# Recognition of a DsrE family protein by a helical minibinder

A protein surface that mixes charged and nonpolar groups poses a double problem: a partner must cover the hydrocarbon while leaving each charge with water or a suitable polar neighbor. The site considered here, on a bacterial DsrE family protein, is such a surface, formed mostly by helix and strand residues.

Target sequence: MAKNVAVVIQEDPRITHRPVEALRIALGLVAGSHVTTVILLGEAVRLLTNDIDDIIDLDILEKYLPSIEQLDIPFIVPKVFDISALSGKFSVQCESEDAVAAVIKSMDCTLVF

Starting minibinder, 74 residues long: QESIKIRHFRSYAQDAIARQAVGPTKAQIKDVIELLREAFLAYWGLSDREKAQLEKAFNEALAEVDALPPDNNN

Modelled complex:
């Protein structure tokens, strides 16, 4: 049964593999026909920028970013994030902490990384 | 013997289980574990052997949820 799912990524992709793997999980959920939104907090916002040379599993990220763009997977980032730093053509909304909390509350399921 | 892919699944399932005391109900934790299973089946290119390993890990994770204390929902 299709669900409305948030994938929240808050860990630093420079110190753990989990942020890149969470993007792969989000792709899997879209493939399963779930309505999937990715929320990037803290240093995880680096995943969408040009500042990625030092992230773990960069080769995997580079393999999957074209699919993320092509599928128009929606991203939410903190309101203070400078969207001009983006490396590609992503679907991105900048939202306040209160708006992010409201989005998470509206979801059927939330996965946190 | 167990694929690294399955060990990662178990790790993510354990994280979901560990969060029970601070928020989600058992039903919500089970939903997360099911979604993890679906994502791995869809996108990890699992062999037949790895699919069997995933099913075992999935059922064990659900059993761990069932063993958790009752939900905090007063």
């Amino acid at each position: 049964m299709a669900k409305n799912v948030a994938v929240v990524i808050q860990e630093d992709p420079r110190i753990t593999h989990r942020p890149v793997e969470a993007l792969r999980i989000a792709l899997g959920l879209v493939a399963g026909s779930h309505v999937t939104t990715v929320i990037l907090l803290g240093e995880a916002v680096r995943l969408l920028t040009n500042d990625i040379d030092d992230i773990i599993d960069l080769d995997i990220l580079e393999k999957y970013l074209p699919s993320i763009e092509q599928l128009d997977i929606p991203f939410i980032v903190p309101k203070v994030f400078d969207i001009s730093a983006l490396s590609g053509k992503f679907s991105v909304q900048c939202e306040s902490e209160d708006a992010v909390a409201a989005v998470i509350k509206s979801m059927d399921c939330t996965l946190v990384f | 013997q167990e694929s690294i892919k399955i060990r990662h699944f178990r790790s993510y399932a354990q994280d979901a289980i560990a969060r029970q005391a601070v928020g989600p109900t058992k039903a919500q934790i089970k939903d997360v574990i099911e979604l993890l299973r679906e994502a791995f089946l869809a996108y990890w290119g699992l062999s037949d052997r790895e699919k069997a390993q995933l099913e075992k890990a999935f059922n064990e994770a659900l059993a761990e949820v069932d063993a958790l204390p009752p939900d905090n929902n007063n």

The binder's first helix lies against the target's His17, Arg18 and Glu21. Its second helix crosses a more hydrophobic region that includes the target's Val5, Ile25, Gly28, Leu29, Cys109 and Leu111. All structures and effects on binding described here are computational predictions rather than measurements. Each design adds one mutation to the running best, which is initially the starting sequence.

## 1. Leucine 35 to glycine

For the leucine 35 to glycine variant, binding is predicted to be far worse. Leu35, on the binder's second helix, rests against the target's Val5, Leu29, His34 and Cys109. With glycine, the binder cannot be placed reliably on the target. Lost hydrophobic contact is a likely cause, perhaps compounded by glycine's tendency to loosen helices. Leucine stays.

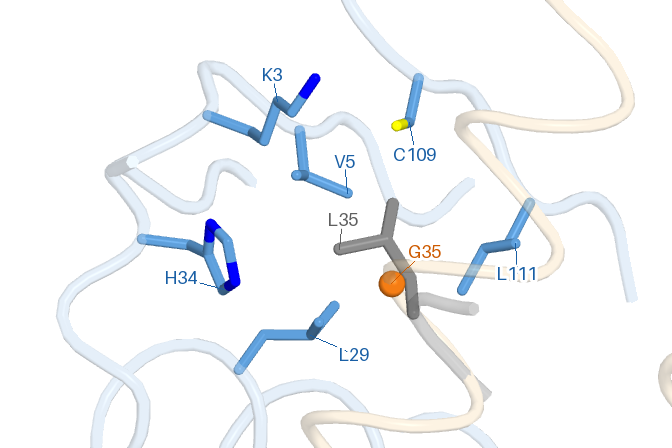
Leucine 35 to glycine, with the old side chain in gray, the new residue in orange, and target residues including Val5, Leu29, His34 and Cys109 in blue. Here and below, any dashes link polar atoms that lie close in one sampled model; the description keeps to bonds found in a majority of the models.

## 2. Serine 11 to glutamine

Carrying serine 11 to glutamine, the binder forms a modelled interaction that roughly matches that of the running best. Both side chains only graze the target's Arg18 from the first helix, so the longer amide apparently finds nothing more to hold. Serine is retained.

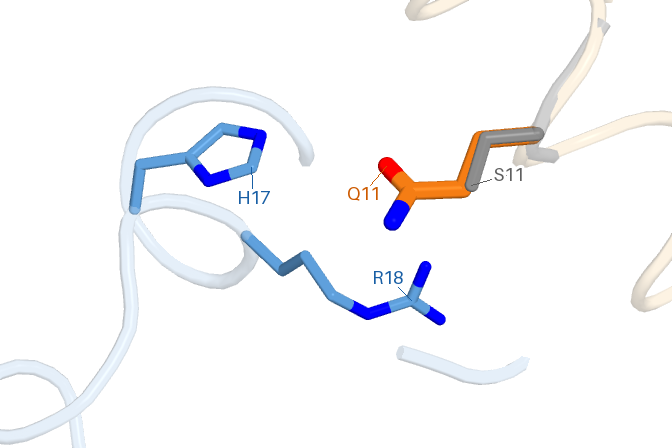
Serine 11 to glutamine, beside the target's His17 and Arg18.

## 3. Tyrosine 43 to glutamine

Predicted binding improves after mutation of tyrosine 43 to glutamine. On the second helix, Tyr43 makes a backbone hydrogen bond with the target's Arg24 and lies against its Leu27, Gly28 and Tyr64. Glutamine keeps all of these except the Tyr64 contact. A slimmer side chain may fit more easily, although no new contact explains the gain. The mutation is carried forward.

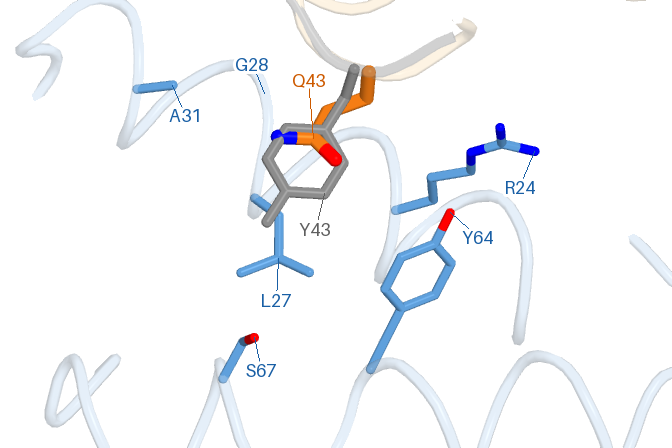
Tyrosine 43 to glutamine, with target residues including Arg24, Leu27, Gly28 and Tyr64.

## 4. Tryptophan 44 to phenylalanine

For the tryptophan 44 to phenylalanine variant, the interface is computed to bind better. Either ring reaches from a binder loop to the target's Glu21, Arg24 and Ile25, but the binder's Phe40 now also meets Ile25. The smaller ring plausibly lets its neighbor settle onto this hydrophobic side chain. Phe44 joins Gln43 in the running best.

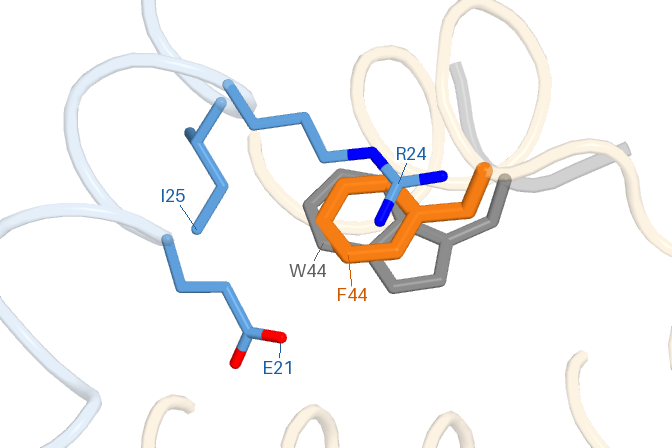
Tryptophan 44 to phenylalanine, with the target's Glu21, Arg24 and Ile25.

## 5. Phenylalanine 44 to methionine

With phenylalanine 44 changed to methionine, the predicted interaction is about as strong as that of the running best. Methionine covers the same target residues, Glu21, Arg24 and Ile25, suggesting that moderate nonpolar bulk matters more here than aromaticity. Phenylalanine remains.

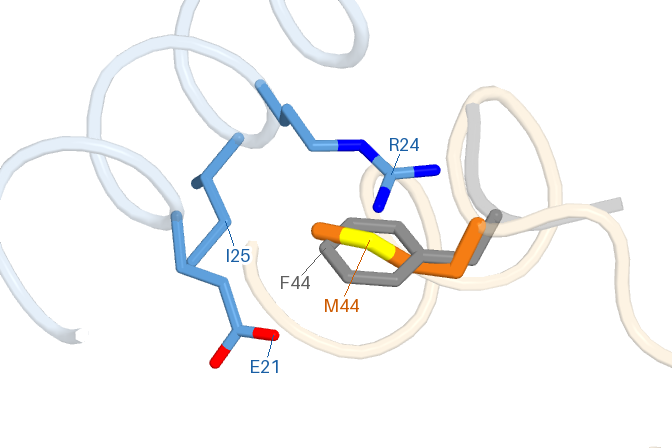
Phenylalanine 44 to methionine, with the target's Glu21, Arg24 and Ile25.

## 6. Tyrosine 12 to lysine

Modelled binding deteriorates sharply after mutation of tyrosine 12 to lysine. From the first helix, Tyr12 hydrogen-bonds to the target's His17 and Glu21 and nestles among its Arg18, Glu21, Ile25 and Phe113. The lysine variant yields no dependable bound arrangement. A flexible cation presumably cannot replace a broad ring tipped with a hydroxyl, and the mutation is discarded.

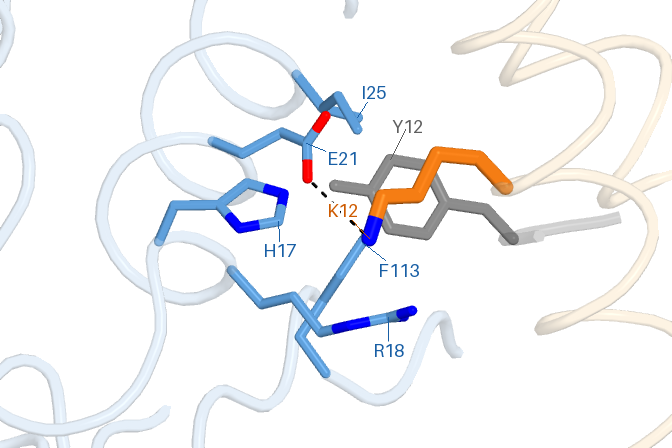
Tyrosine 12 to lysine, amid the target's His17, Arg18, Glu21, Ile25 and Phe113.

## 7. Aspartate 31 to proline

The aspartate 31 to proline variant is expected to bind much as the running best does. Asp31, on the second helix, forms a salt bridge with the target's Lys3. Proline instead touches the target's Cys109, while the binder's Leu35 picks up contact with Lys3. Either the new packing offsets the lost ion pair, or that pair contributes little. Aspartate is kept.

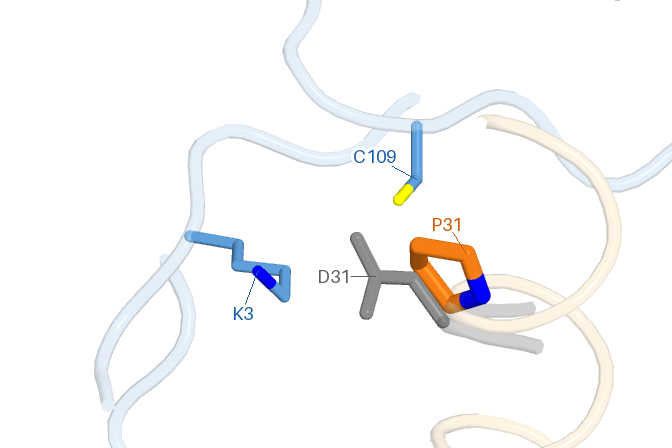
Aspartate 31 to proline, near the target's Lys3 and Cys109.

## 8. Histidine 8 to arginine

Carrying histidine 8 to arginine, the binder forms a computed interaction on a par with that of the running best. His8, on the first helix, touches and hydrogen-bonds to the target's His17 and Glu21. Arginine preserves the His17 contacts and engages Glu21 through a salt bridge, apparently an even exchange. Histidine stays.

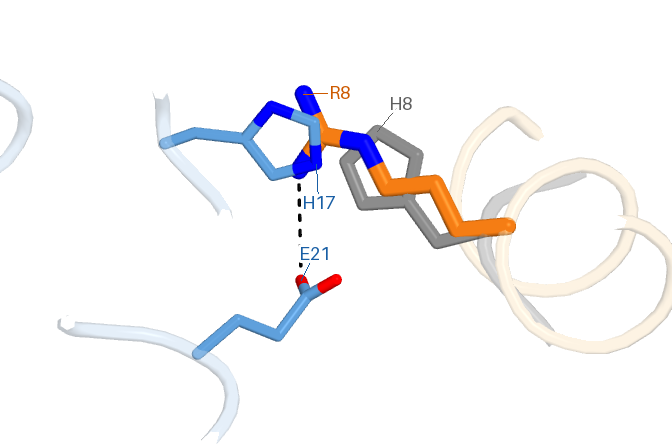
Histidine 8 to arginine, with the target's His17 and Glu21.

## 9. Aspartate 31 to asparagine

Predicted binding remains comparable after mutation of aspartate 31 to asparagine. The neutral amide gives up the salt bridge but lies against the target's Lys3 and Cys109. Nearby, binder Leu35 gains contact with Lys3, and binder Val32 loses contact with target Leu111. As with proline, the negative charge appears dispensable. The running best is unchanged.

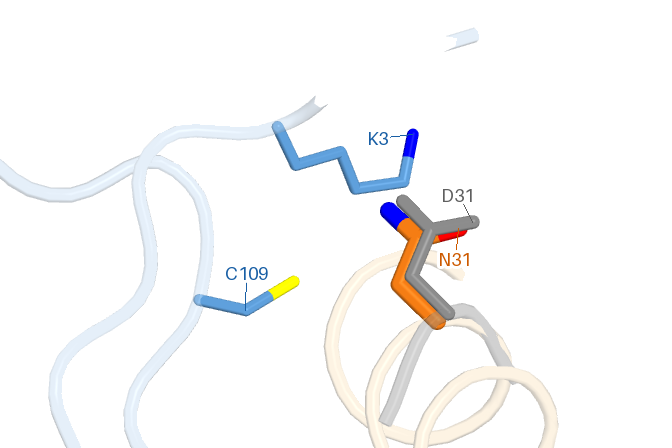
Aspartate 31 to asparagine, near the target's Lys3 and Cys109.

## 10. Histidine 8 to glutamine

For the histidine 8 to glutamine variant, the interface is predicted to bind worse. Glutamine still hydrogen-bonds to the target's His17, but no longer packs against it or engages Glu21. The binder's Tyr12 also loses its bond to His17. Since histidine and arginine both reach His17 and Glu21, spanning this target pair seems to be what matters. The mutation is dropped.

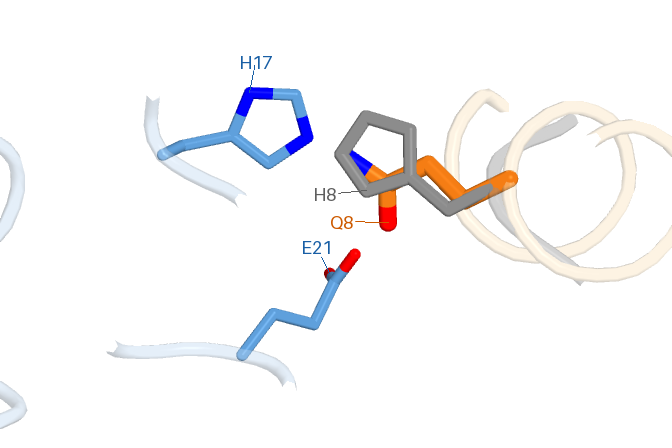
Histidine 8 to glutamine, with the target's His17 and Glu21.

## 11. Leucine 35 to serine

With leucine 35 changed to serine, the modelled interaction is weaker than that of the running best. Leucine's packing against the target's Val5, Leu29, His34 and Cys109 gives way to glancing contact with its Lys3, Leu29, Cys109 and Leu111. Binder Asp31 also stops packing against Lys3. Serine is probably too small and polar for this patch, and leucine is retained.

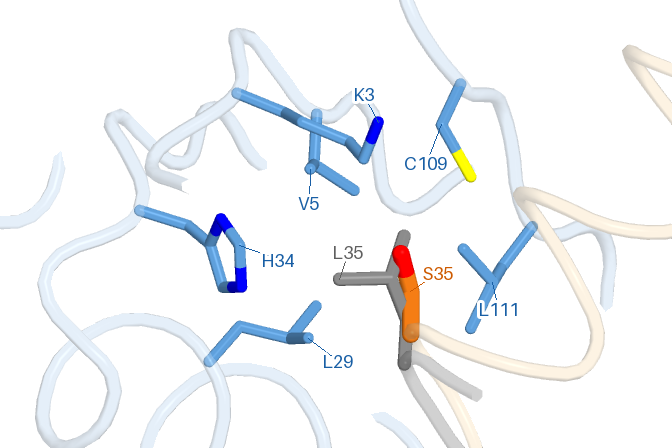
Leucine 35 to serine, with the target's Lys3, Val5, Leu29, His34, Cys109 and Leu111.

## 12. Tyrosine 12 to arginine

Computed binding deteriorates greatly after mutation of tyrosine 12 to arginine. Arginine forms a salt bridge with the target's Glu21 and still touches its Arg18 and Phe113, but it loses Ile25 and the hydrogen bond to His17, and brings positive charge close to Arg18. Binder His8 also loses its packing against Glu21. Both cations tried here thus fare poorly, although the cost of the charge cannot be separated from that of losing the ring. Tyrosine stays.

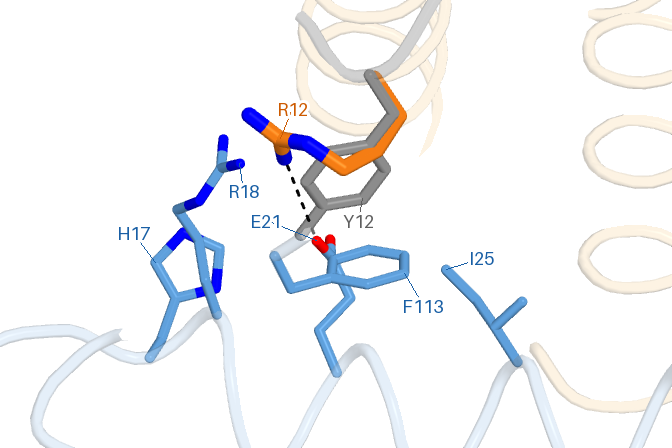
Tyrosine 12 to arginine, amid the target's His17, Arg18, Glu21, Ile25 and Phe113.

## 13. Glutamine 20 to arginine

The glutamine 20 to arginine variant is predicted to bind better. Neither residue at this first-helix position makes lasting contact with the target, so the contacts do not explain the gain. An effect on helix stability or longer-range electrostatics is possible. Arg20 is carried forward.

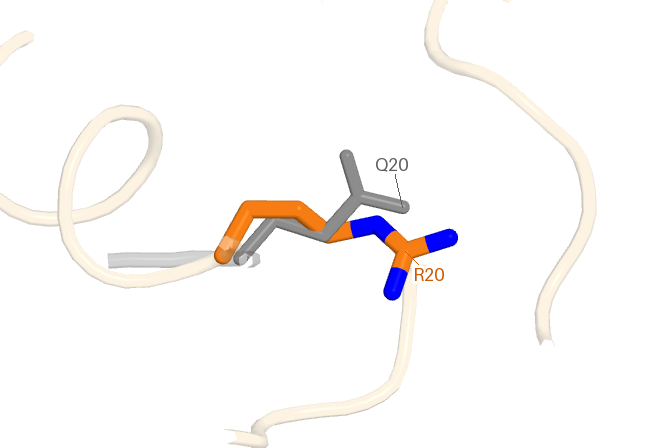
Glutamine 20 to arginine, with no target residue near enough to be shown.

## 14. Serine 11 to alanine

Carrying serine 11 to alanine, the binder is expected to hold the target about as well as the running best does. Serine's faint contact with the target's Arg18 disappears. Together with the glutamine variant, this suggests that position 11 contributes little to recognition. Serine remains.

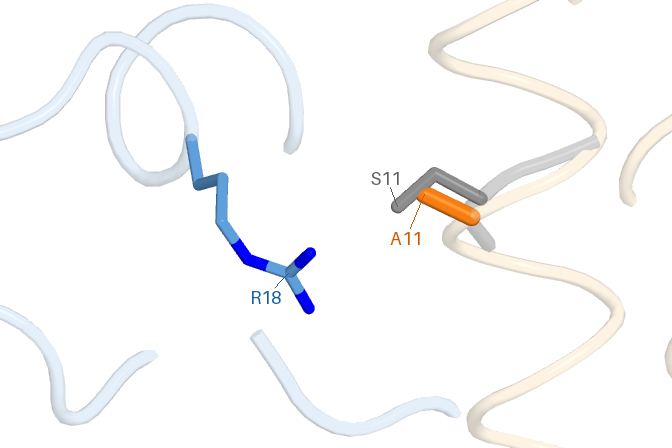
Serine 11 to alanine, beside the target's Arg18.

## 15. Leucine 35 to isoleucine

Modelled binding remains comparable after mutation of leucine 35 to isoleucine. The isomer loses contact with the target's His34 but still covers its Val5, Leu29 and Cys109. Set beside glycine and serine, it points to a need for hydrophobic volume, with some latitude in shape. Leucine is kept.

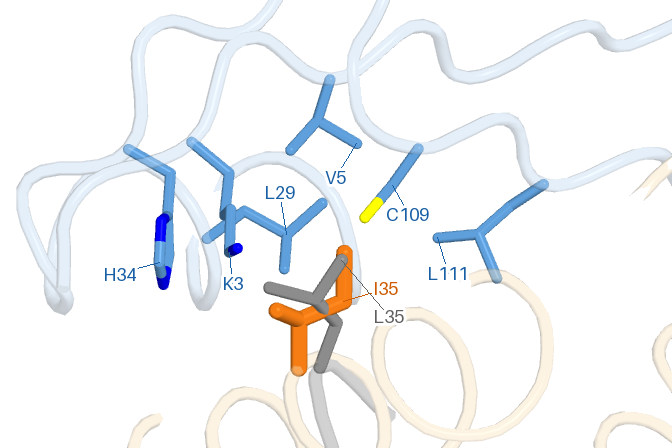
Leucine 35 to isoleucine, with target residues including Val5, Leu29, His34 and Cys109.

## 16. Proline 24 to aspartate

For the proline 24 to aspartate variant, the interface is computed to bind better. This binder loop position has no persistent target contact before or after. Elsewhere, binder Arg19 trades packing against target Val112 for a hydrogen bond to the backbone of target Thr110. Binder Ala42 meets target Gly28, and binder Tyr12 loses its bond to target His17. Replacing the rigid proline may let the helices shift subtly. The mutation is adopted.

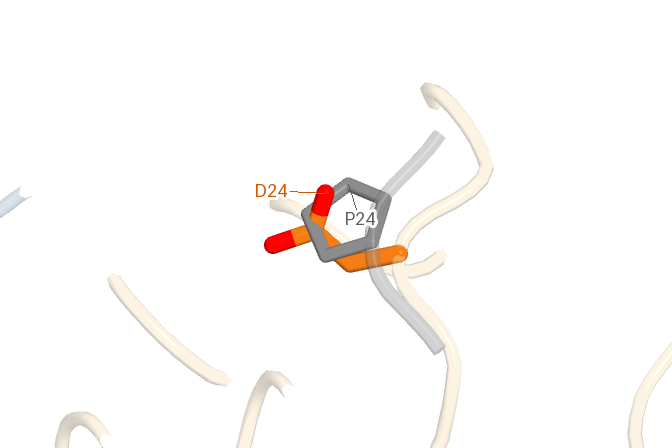
Proline 24 to aspartate, with no target residue near enough to be shown.

## The binder and its site

The best design overall combines tyrosine 43 to glutamine, tryptophan 44 to phenylalanine, glutamine 20 to arginine and proline 24 to aspartate. It is predicted to bind far better than the starting design, and its interface is modelled with confidence.

Its sequence is: QESIKIRHFRSYAQDAIARRAVGDTKAQIKDVIELLREAFLAQFGLSDREKAQLEKAFNEALAEVDALPPDNNN

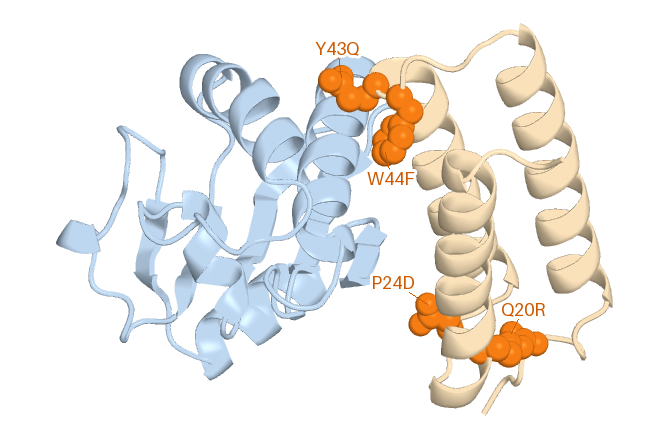
The whole complex, with the target in pale blue, the binder in pale orange and the side chains that differ from the start as orange spheres.

The predictions favor an interface carried by binder positions 12 and 35, with support from position 8. Tyrosine suits position 12, where it hydrogen-bonds to the target's Glu21 and covers its Ile25 and Phe113. Position 35 calls for leucine or isoleucine against the target's Val5, Leu29 and Cys109, and position 8 for histidine or arginine spanning the target's His17 and Glu21.

Elsewhere on the binder, the predictions prefer phenylalanine or methionine to tryptophan at 44, and glutamine to tyrosine at 43. Arg20 and Asp24 appear to help indirectly, while positions 11 and 31 tolerate the replacements tried. The choices to avoid, on the same computed evidence, are a cation at 12, a very small or small polar residue at 35, and a side chain at 8 that lets go of the target's Glu21.